The target is the sulfur relay protein TusB/DsrH from Pasteurellaceae.

Target sequence: MLYTLSKAQYDKQELTTLLAQLQPTDALLLWQDGVLQAVKNPQLFTNRENVVALAQDLQARNLTTTVKTISLEQAVKLTEAFYPQMSL

Starting antibody Fv, with VH and VL each numbered sequentially: VH: QVQLQQSGPRLVRPSQTLSLTCAISGDSVSDDLNYWSWIRQSPSRGLEWLGRTYYDGSWKNDYAVSVKSRITVNPDTSRNQFTLQLNSVTPEDTALYYCARRPFIFSPNNKDYWGQGTLVTVSS VL: QSALTQPASVSGSPGQSITISCTGTSSIAEYMGHITWYQQHPDKAPKVLLYYVSYRPSGVSSRFSGSKSGNTASLTISGLQAEDQADYHCSSKASDTTYVFGGGTKLTVL

Predicted structure:
Amino acid sequence: MLYTLSKAQYDKQELTTLLAQLQPTDALLLWQDGVLQAVKNPQLFTNRENVVALAQDLQARNLTTTVKTISLEQAVKLTEAFYPQMSL
Amino acid sequence: QVQLQQSGPRLVRPSQTLSLTCAISGDSVSDDLNYWSWIRQSPSRGLEWLGRTYYDGSWKNDYAVSVKSRITVNPDTSRNQFTLQLNSVTPEDTALYYCARRPFIFSPNNKDYWGQGTLVTVSS
Amino acid sequence: QSALTQPASVSGSPGQSITISCTGTSSIAEYMGHITWYQQHPDKAPKVLLYYVSYRPSGVSSRFSGSKSGNTASLTISGLQAEDQADYHCSSKASDTTYVFGGGTKLTVL
């Protein structure tokens, strides 16, 4: 399954709980304003293999992160490899 | 089926540059869901991850701290391969060198692919 | 000195279960969810058995299982067979971008 974070704000405890429920074969994409989570709370994501942030959305906001980043082209391939999709 | 075929010299003199090539078949080095990695193995240190190259909108590299000042890993998209260069080698760099493709993203069908290994001796 | 410690050798008889440990230092404790296990027969490249602690890729026997408690990951081989005689390696992230291997464990099937 592909999960997406698109919002600027999430409750950190709720986000931590949701992340703990992900299966190893699930993926999480941070995009749009959701890339702020990769800057605000990078430690929540760095221990997970299938968590990525969209590079163009970081660049558009002049942000940098230690979370893995992907191009838009890679994000398309991600949506083809992981389904169904669910926005959080 | 993905296969990794290694090539390069097996004897290198101290202070010279060790150069190895990993040719890819059944996949593209531009496949942006994989890491293209070098690992070496010696009796004294076991398996040792050296570094990688990968594409995430541009080509990126990450290197082990122990070799960071001497290592370069480069893709070659025109030949569908990637290379290792290790500068200023000493006898401590004598090892069996492997290239590997490691998944950037896990899935049930992901697996590593490893080259056959190249034993490189650093000696006068 | 690896940040991952494995026993140098283990042994077992056919049909038994054995466990190989892989213990991380405090410096990599946050990365222990990235433990990958490899099997390596003589003169061959390592082959993945498990990744992400316990996830078994297709084509790997269900006799191989993995777990983690605290900073120690474990590979369990049930129903031990002669073909299981090999070296076993664990690996993990050592940072956000780098990786480390354990020293390896030689399994002898008696």

Every structure and binding effect described here is a prediction, and none has been measured.

Do VH I105V and VL Y52W affect predicted binding when made in the starting design, which has no reliable pose from which to read contacts?

Result: They seem to, as predicted binding weakens. This candidate cannot be placed reliably either, so contacts offer no explanation. The starting design remains the current lead.

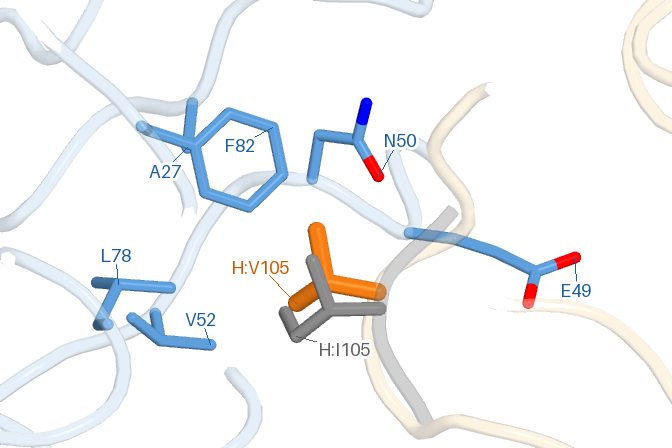
VH I105V is shown with target V52, L78 and F82, with the old side chain gray, the new one orange and target residues blue. The close-ups each come from a single predicted structure, whose polar contacts are dashed; some don't hold up in repeat predictions, and the text doesn't count them.

Is it true that VH G57M in CDR-H2 and VH F106R in CDR-H3, two sites with unknown contacts, would leave modelled binding unaffected?

Result: No, predicted binding rises sharply, and this candidate becomes the current lead. In the pose that emerges, VH M57 nestles against target A55, L58, Q59 and T69, while VH R106 only grazes target T25 and F82. Methionine plausibly supplies a nonpolar anchor that glycine cannot, though neither substitution is tested alone.

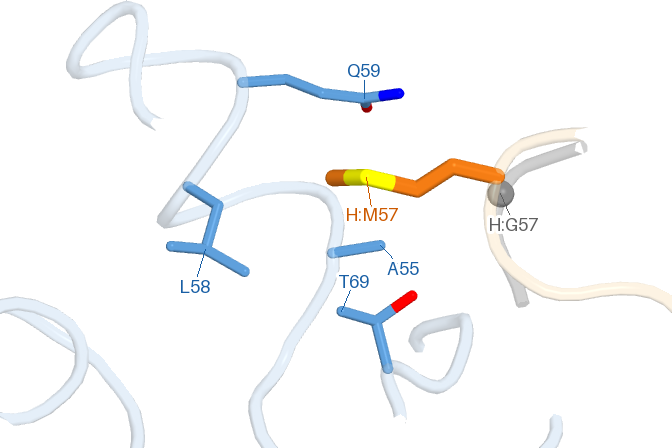
VH G57M is shown with target A55, L58, Q59 and T69, the old binder overlaid on the new pose.

VH D56 lies against target K68 and T69 and hydrogen-bonds to T69, while VH F104 contacts target V52, K68 and I70. Is the target predicted to be bound less tightly after VH D56G and F104L?

Result: Yes, less tightly in the model. Glycine hardly reaches target T69, and leucine keeps only target K68. Losing aspartate's hydrogen bonds is a likely cost, although the two effects cannot be separated.

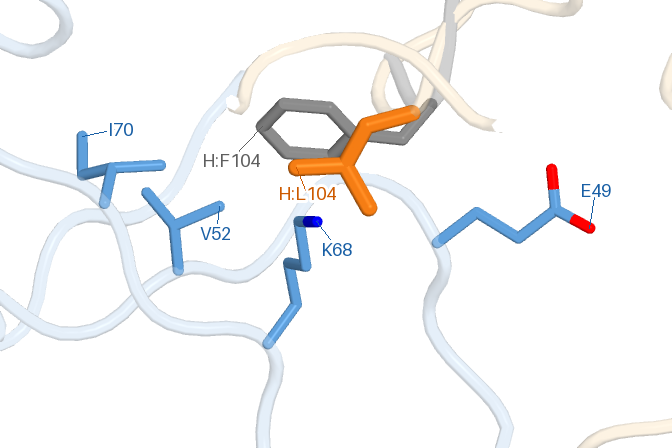
VH F104L is shown with target V52, K68 and I70.

The backbone of VL E30 hydrogen-bonds to target N47, and VL Y52 touches target P24 and hydrogen-bonds to target E49. Do VL E30N and Y52L affect computed binding?

Result: They don't appear to. Predicted binding is about the same, and the current lead stays. Both hydrogen bonds go, but leucine rests against target P24, T25 and E49, and VH I105 reaches target L78. Added packing may offset the polar losses.

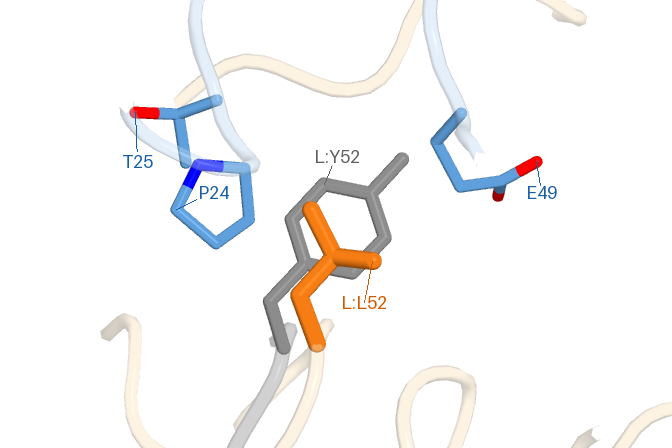
VL Y52L is shown with target P24, T25 and E49.

VH L33, in CDR-H1, sits against target I70 and Q74. Is it true that VH L33V would leave modelled binding unaffected?

Result: Yes, predicted binding is essentially unaffected, and the substitution is not kept. The shorter valine retains target Q74 and gives up I70, suggesting that this particular contact is dispensable.

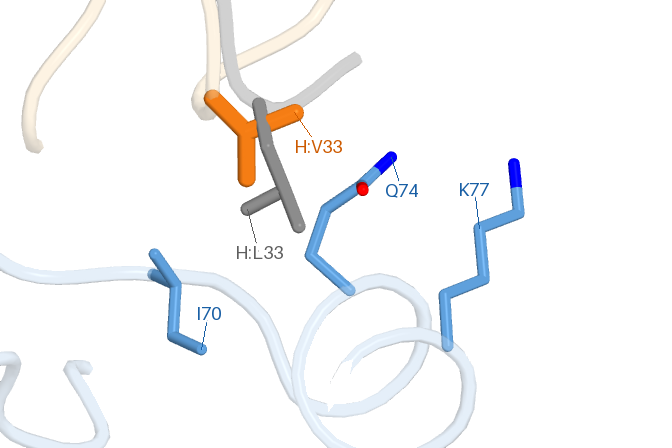
VH L33V is shown with target I70, Q74 and K77.

Is the target expected to be bound less tightly after VH L33T and M57T, which replace the leucine beside target I70 and Q74 and the methionine on target A55, L58, Q59 and T69?

Result: Yes, far less tightly by prediction, and no dependable pose remains. Short, polar threonine probably cannot cover the patch that methionine fills. The tolerance of valine at VH 33 points toward VH 57, but threonine could be harmful at either site.

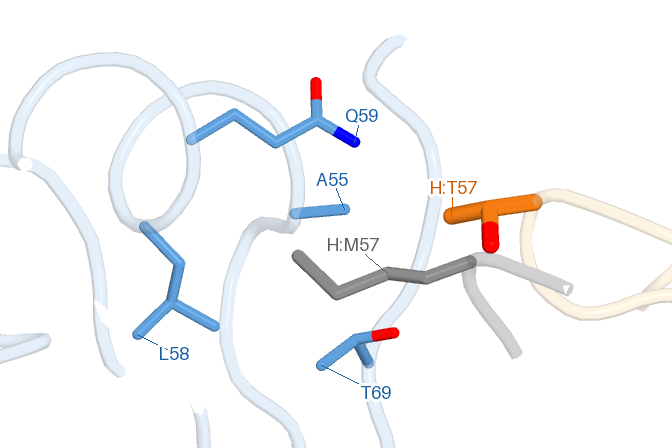
VH M57T is shown with target A55, L58, Q59 and T69.

VH L33 contacts target I70 and Q74, and the backbone of VH Y55 hydrogen-bonds to target K68. Do VH L33K and Y55G affect modelled binding?

Result: They seem to, with predicted binding weakening greatly. Lysine contacts target T69, I70 and Q74, but glycine makes no lasting contact. The pose shifts, and VH M57 loses target A55 and Q59. Either the new charge or a more flexible CDR-H2 may unseat the methionine.

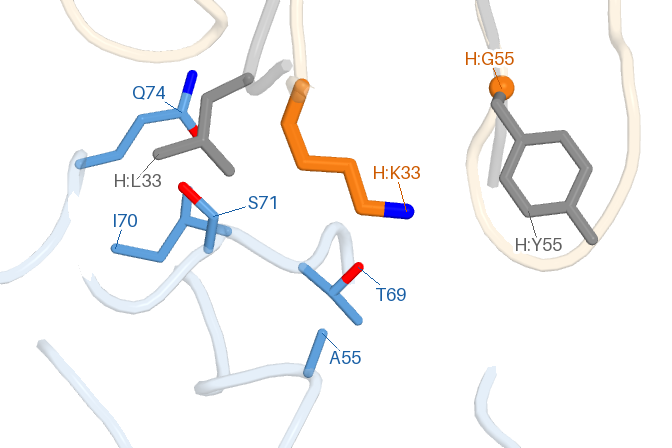
VH L33K and Y55G are shown with target T69, I70 and Q74, the old binder overlaid on the new pose.

VH D31 lies near the similarly charged target E73, and its backbone hydrogen-bonds to target K77. VL K93 brushes target N47 and E49. Is it true that VH D31Q and VL K93Y would leave predicted binding unaffected?

Result: No, computed binding drops steeply, and the pose becomes uncertain. Any relief of charge repulsion is apparently outweighed. A bulky ring may suit the acidic target E49 less than lysine does, but without a pose the cause stays open.

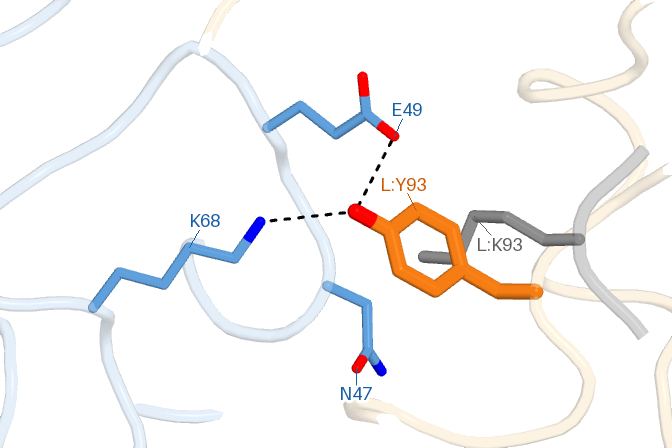
VL K93Y is shown with target N47, E49 and K68.

The backbone of VH D32 hydrogen-bonds to target Q74, and framework residue VL Y51 rests on target T25. Will the target, as modelled, be bound less tightly after VH D32P and VL Y51H?

Result: Yes, a looser hold is predicted. Proline touches target Q74, and its backbone bonds to target K68 instead. Histidine loses steady contact, and VH M57 leaves target A55. The smaller ring or the stiffer loop could be responsible.

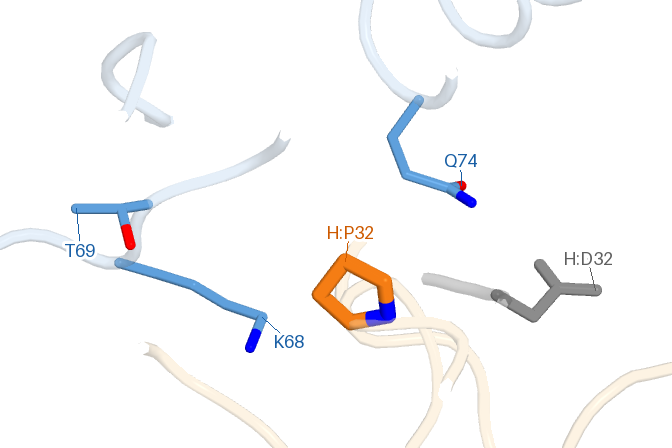
VH D32P is shown with target K68, T69 and Q74, the old binder overlaid on the new pose.

VL Y55, in CDR-L2, hydrogen-bonds to target Q23 and lies across target P24 and T25. Does VL Y55S affect predicted binding?

Result: It seems to, as modelled binding weakens. Serine only skims target T25, and VL Y51 loses its contact there. Although serine keeps a hydroxyl, it probably lacks the reach and flat surface needed to cover this target loop.

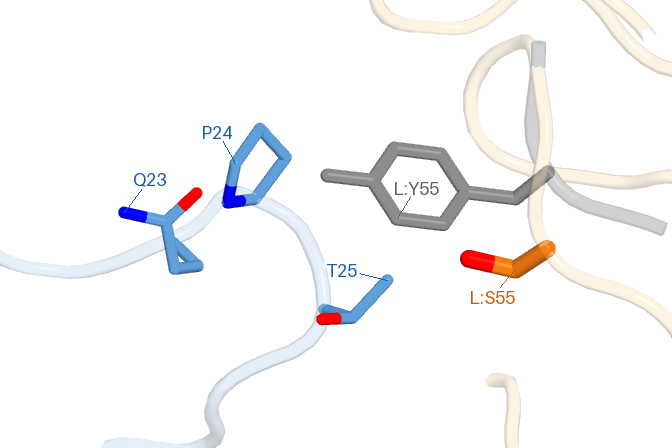
VL Y55S is shown with target Q23, P24 and T25.

VH D32 and VL E30 hydrogen-bond through their backbones to target Q74 and N47, respectively. Is it true that VH D32W and VL E30N would leave computed binding unaffected?

Result: No, binding is expected to drop. Tryptophan spreads over target A55, T69, I70, S71 and Q74, while asparagine has no stable partner. Since VL E30N appeared earlier in a neutral pair, suspicion falls on tryptophan, whose bulk may disturb its neighbours despite the added contacts.

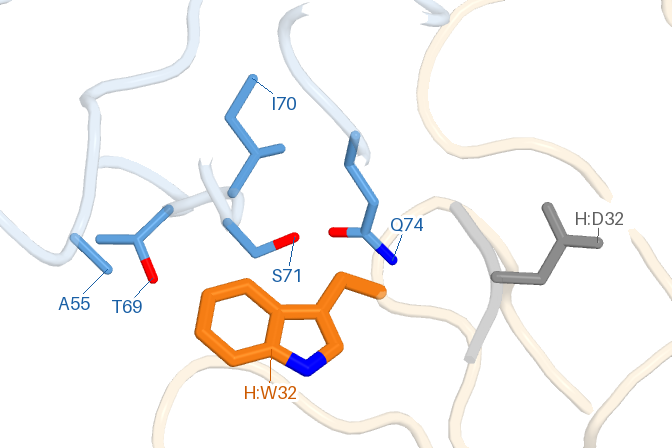
VH D32W is shown with target A55, T69, I70, S71 and Q74, the old binder overlaid on the new pose.

VH R106 lightly touches target T25 and F82, and VL Y99 hydrogen-bonds to target E49. Is the target expected to be bound less tightly after VH R106D and VL Y99P?

Result: Yes, less tightly in the prediction. Aspartate's backbone bonds to target N50, but its charge sits near target E49, which loses both the tyrosine hydrogen bond and its salt bridge with VH R102. Repulsion and the missing hydroxyl may both contribute.

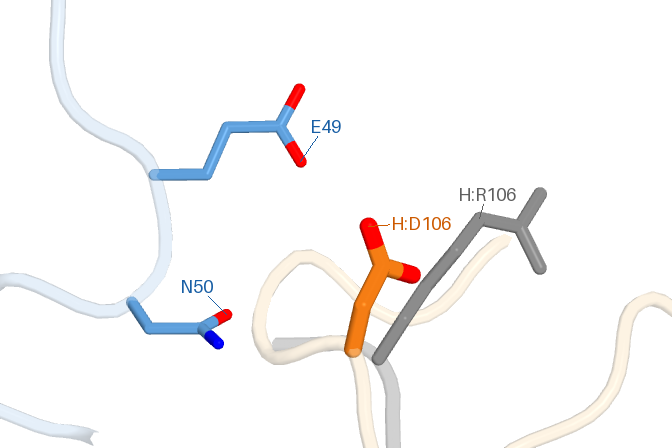
VH R106D is shown with target E49 and N50.

Does VH R106E alone, replacing the arginine that grazes target T25 and F82, affect modelled binding?

Result: It seems to, as predicted binding falls. Glutamate also gains the backbone bond to target N50 and places negative charge beside target E49. The VH R102 salt bridge breaks again, and a new one from VL K93 to target E49 apparently fails to compensate. This single substitution strengthens the case for repulsion.

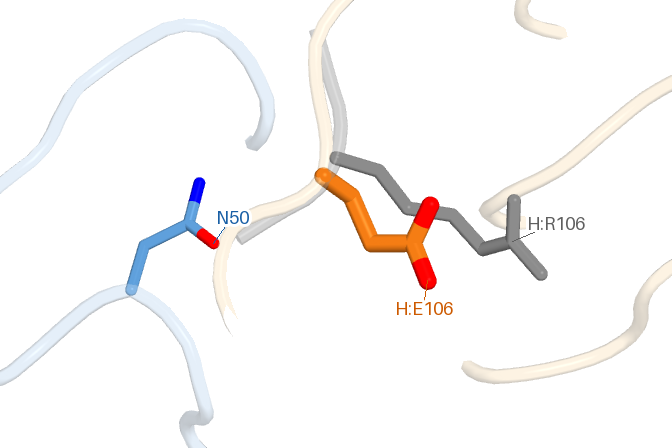
VH R106E is shown with target N50.

VH F104 meets target V52, K68 and I70, while VH R106 skims target T25 and F82. Is it true that VH F104L and R106G would leave predicted binding unaffected?

Result: No, modelled binding drops. Leucine again keeps only target K68, and glycine makes faint contact with target P24, T25 and F82. Leucine's shape may fit poorly, or glycine may loosen CDR-H3, but the contacts do not settle which.

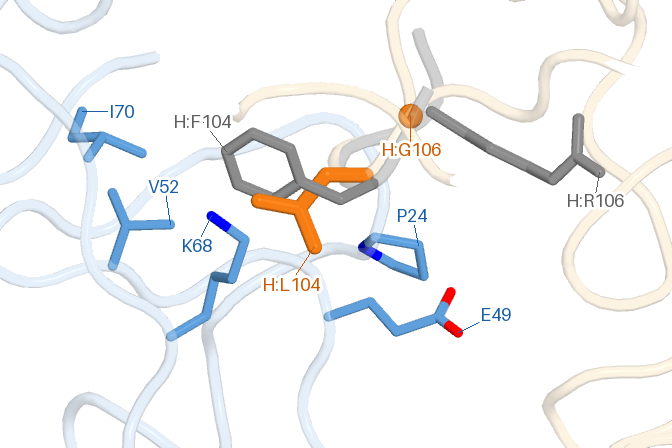
VH F104L and R106G are shown with target P24, E49, V52, K68 and I70.

Will the target, as modelled, be bound less tightly after VL Y51F, which removes the hydroxyl from the framework tyrosine on target T25?

Result: No, it is predicted to be bound more tightly, and this candidate becomes the current lead. Phenylalanine stays on target T25, while VH L33, Y35 and I105 gain contacts with target K77, K68 and A27, respectively. VH Y55 loses its bond to target K68, VH M57 leaves target Q59, and VH F104 leaves target V52. The ring seems sufficient here, but these mixed changes do not clearly explain the gain.

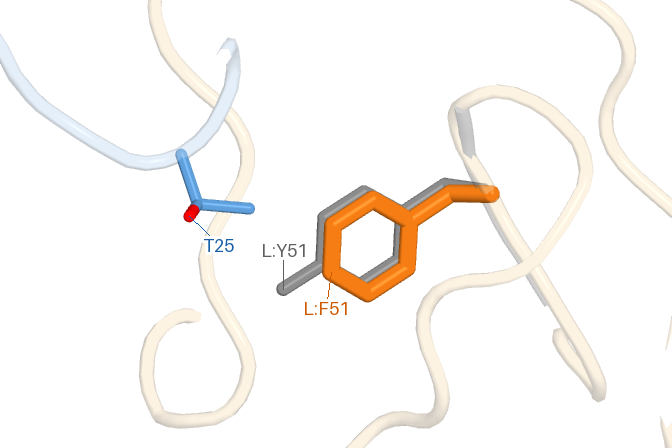
VL Y51F is shown with target T25.

In the current lead, VH Y55 just brushes target T69 and Q74, and VH F104 rests only on target K68. Do VH Y55L and F104V affect computed binding?

Result: They seem to, as predicted binding improves, and both are kept. Leucine's backbone hydrogen-bonds to target K68, and valine preserves the packing there. VH D31 escapes the like charge of target E73. VH D32 trades its bonds to target Q74 and K77 for a backbone bond to target K68 and contact with target I70. The smaller side chains may let the loops settle, though neither can be credited alone.

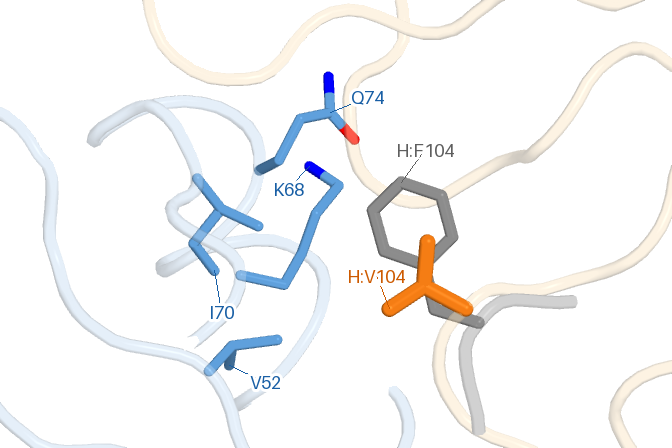
VH F104V is shown with target V52, K68, I70 and Q74.

This last candidate is the best overall. It carries VH Y55L, G57M, F104V and F106R with VL Y51F, has a confidently modelled interface, and is predicted to bind far better than the start.

Final sequence: VH: QVQLQQSGPRLVRPSQTLSLTCAISGDSVSDDLNYWSWIRQSPSRGLEWLGRTYLDMSWKNDYAVSVKSRITVNPDTSRNQFTLQLNSVTPEDTALYYCARRPVIRSPNNKDYWGQGTLVTVSS VL: QSALTQPASVSGSPGQSITISCTGTSSIAEYMGHITWYQQHPDKAPKVLLFYVSYRPSGVSSRFSGSKSGNTASLTISGLQAEDQADYHCSSKASDTTYVFGGGTKLTVL

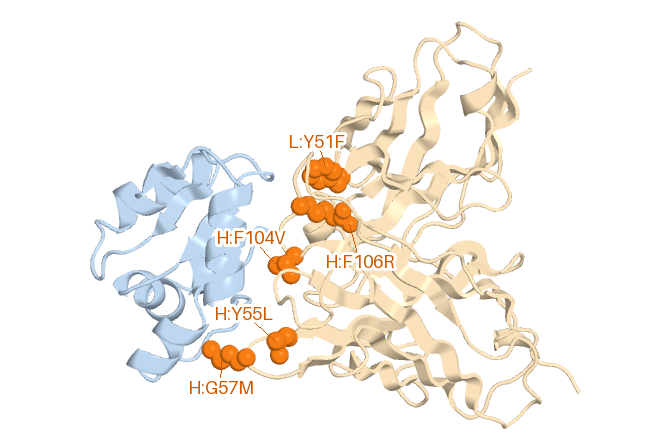
The final complex is shown with the target pale blue, the binder pale orange and side chains that differ from the start as orange spheres.

For this target, the predictions favor a long nonpolar side chain such as methionine at VH 57, against target A55, L58, Q59 and T69. Beside it, they favor aspartate at VH 56 to hydrogen-bond to target T69, and leucine at VH 55 paired with valine at VH 104 around target K68. VH D32 adds hydrogen bonds to target S71, and nonpolar VH I105 covers target L78 and F82.

The target loop at P24 and T25 appears to prefer aromatic rings, with phenylalanine at VL 51 and tyrosine at VL 55. Around target E49, the predictions favor a positive charge at VH R102 and hydrogen bonds from VL H34, Y52 and Y99.

The predictions disfavor acidic residues at VH 106 and serine at VL 55. Less certainly, because these substitutions appear only in pairs, they also argue against threonine at VH 57, glycine at VH 55 or 56, leucine at VH 104, proline or tryptophan at VH 32, and VH D31Q combined with VL K93Y.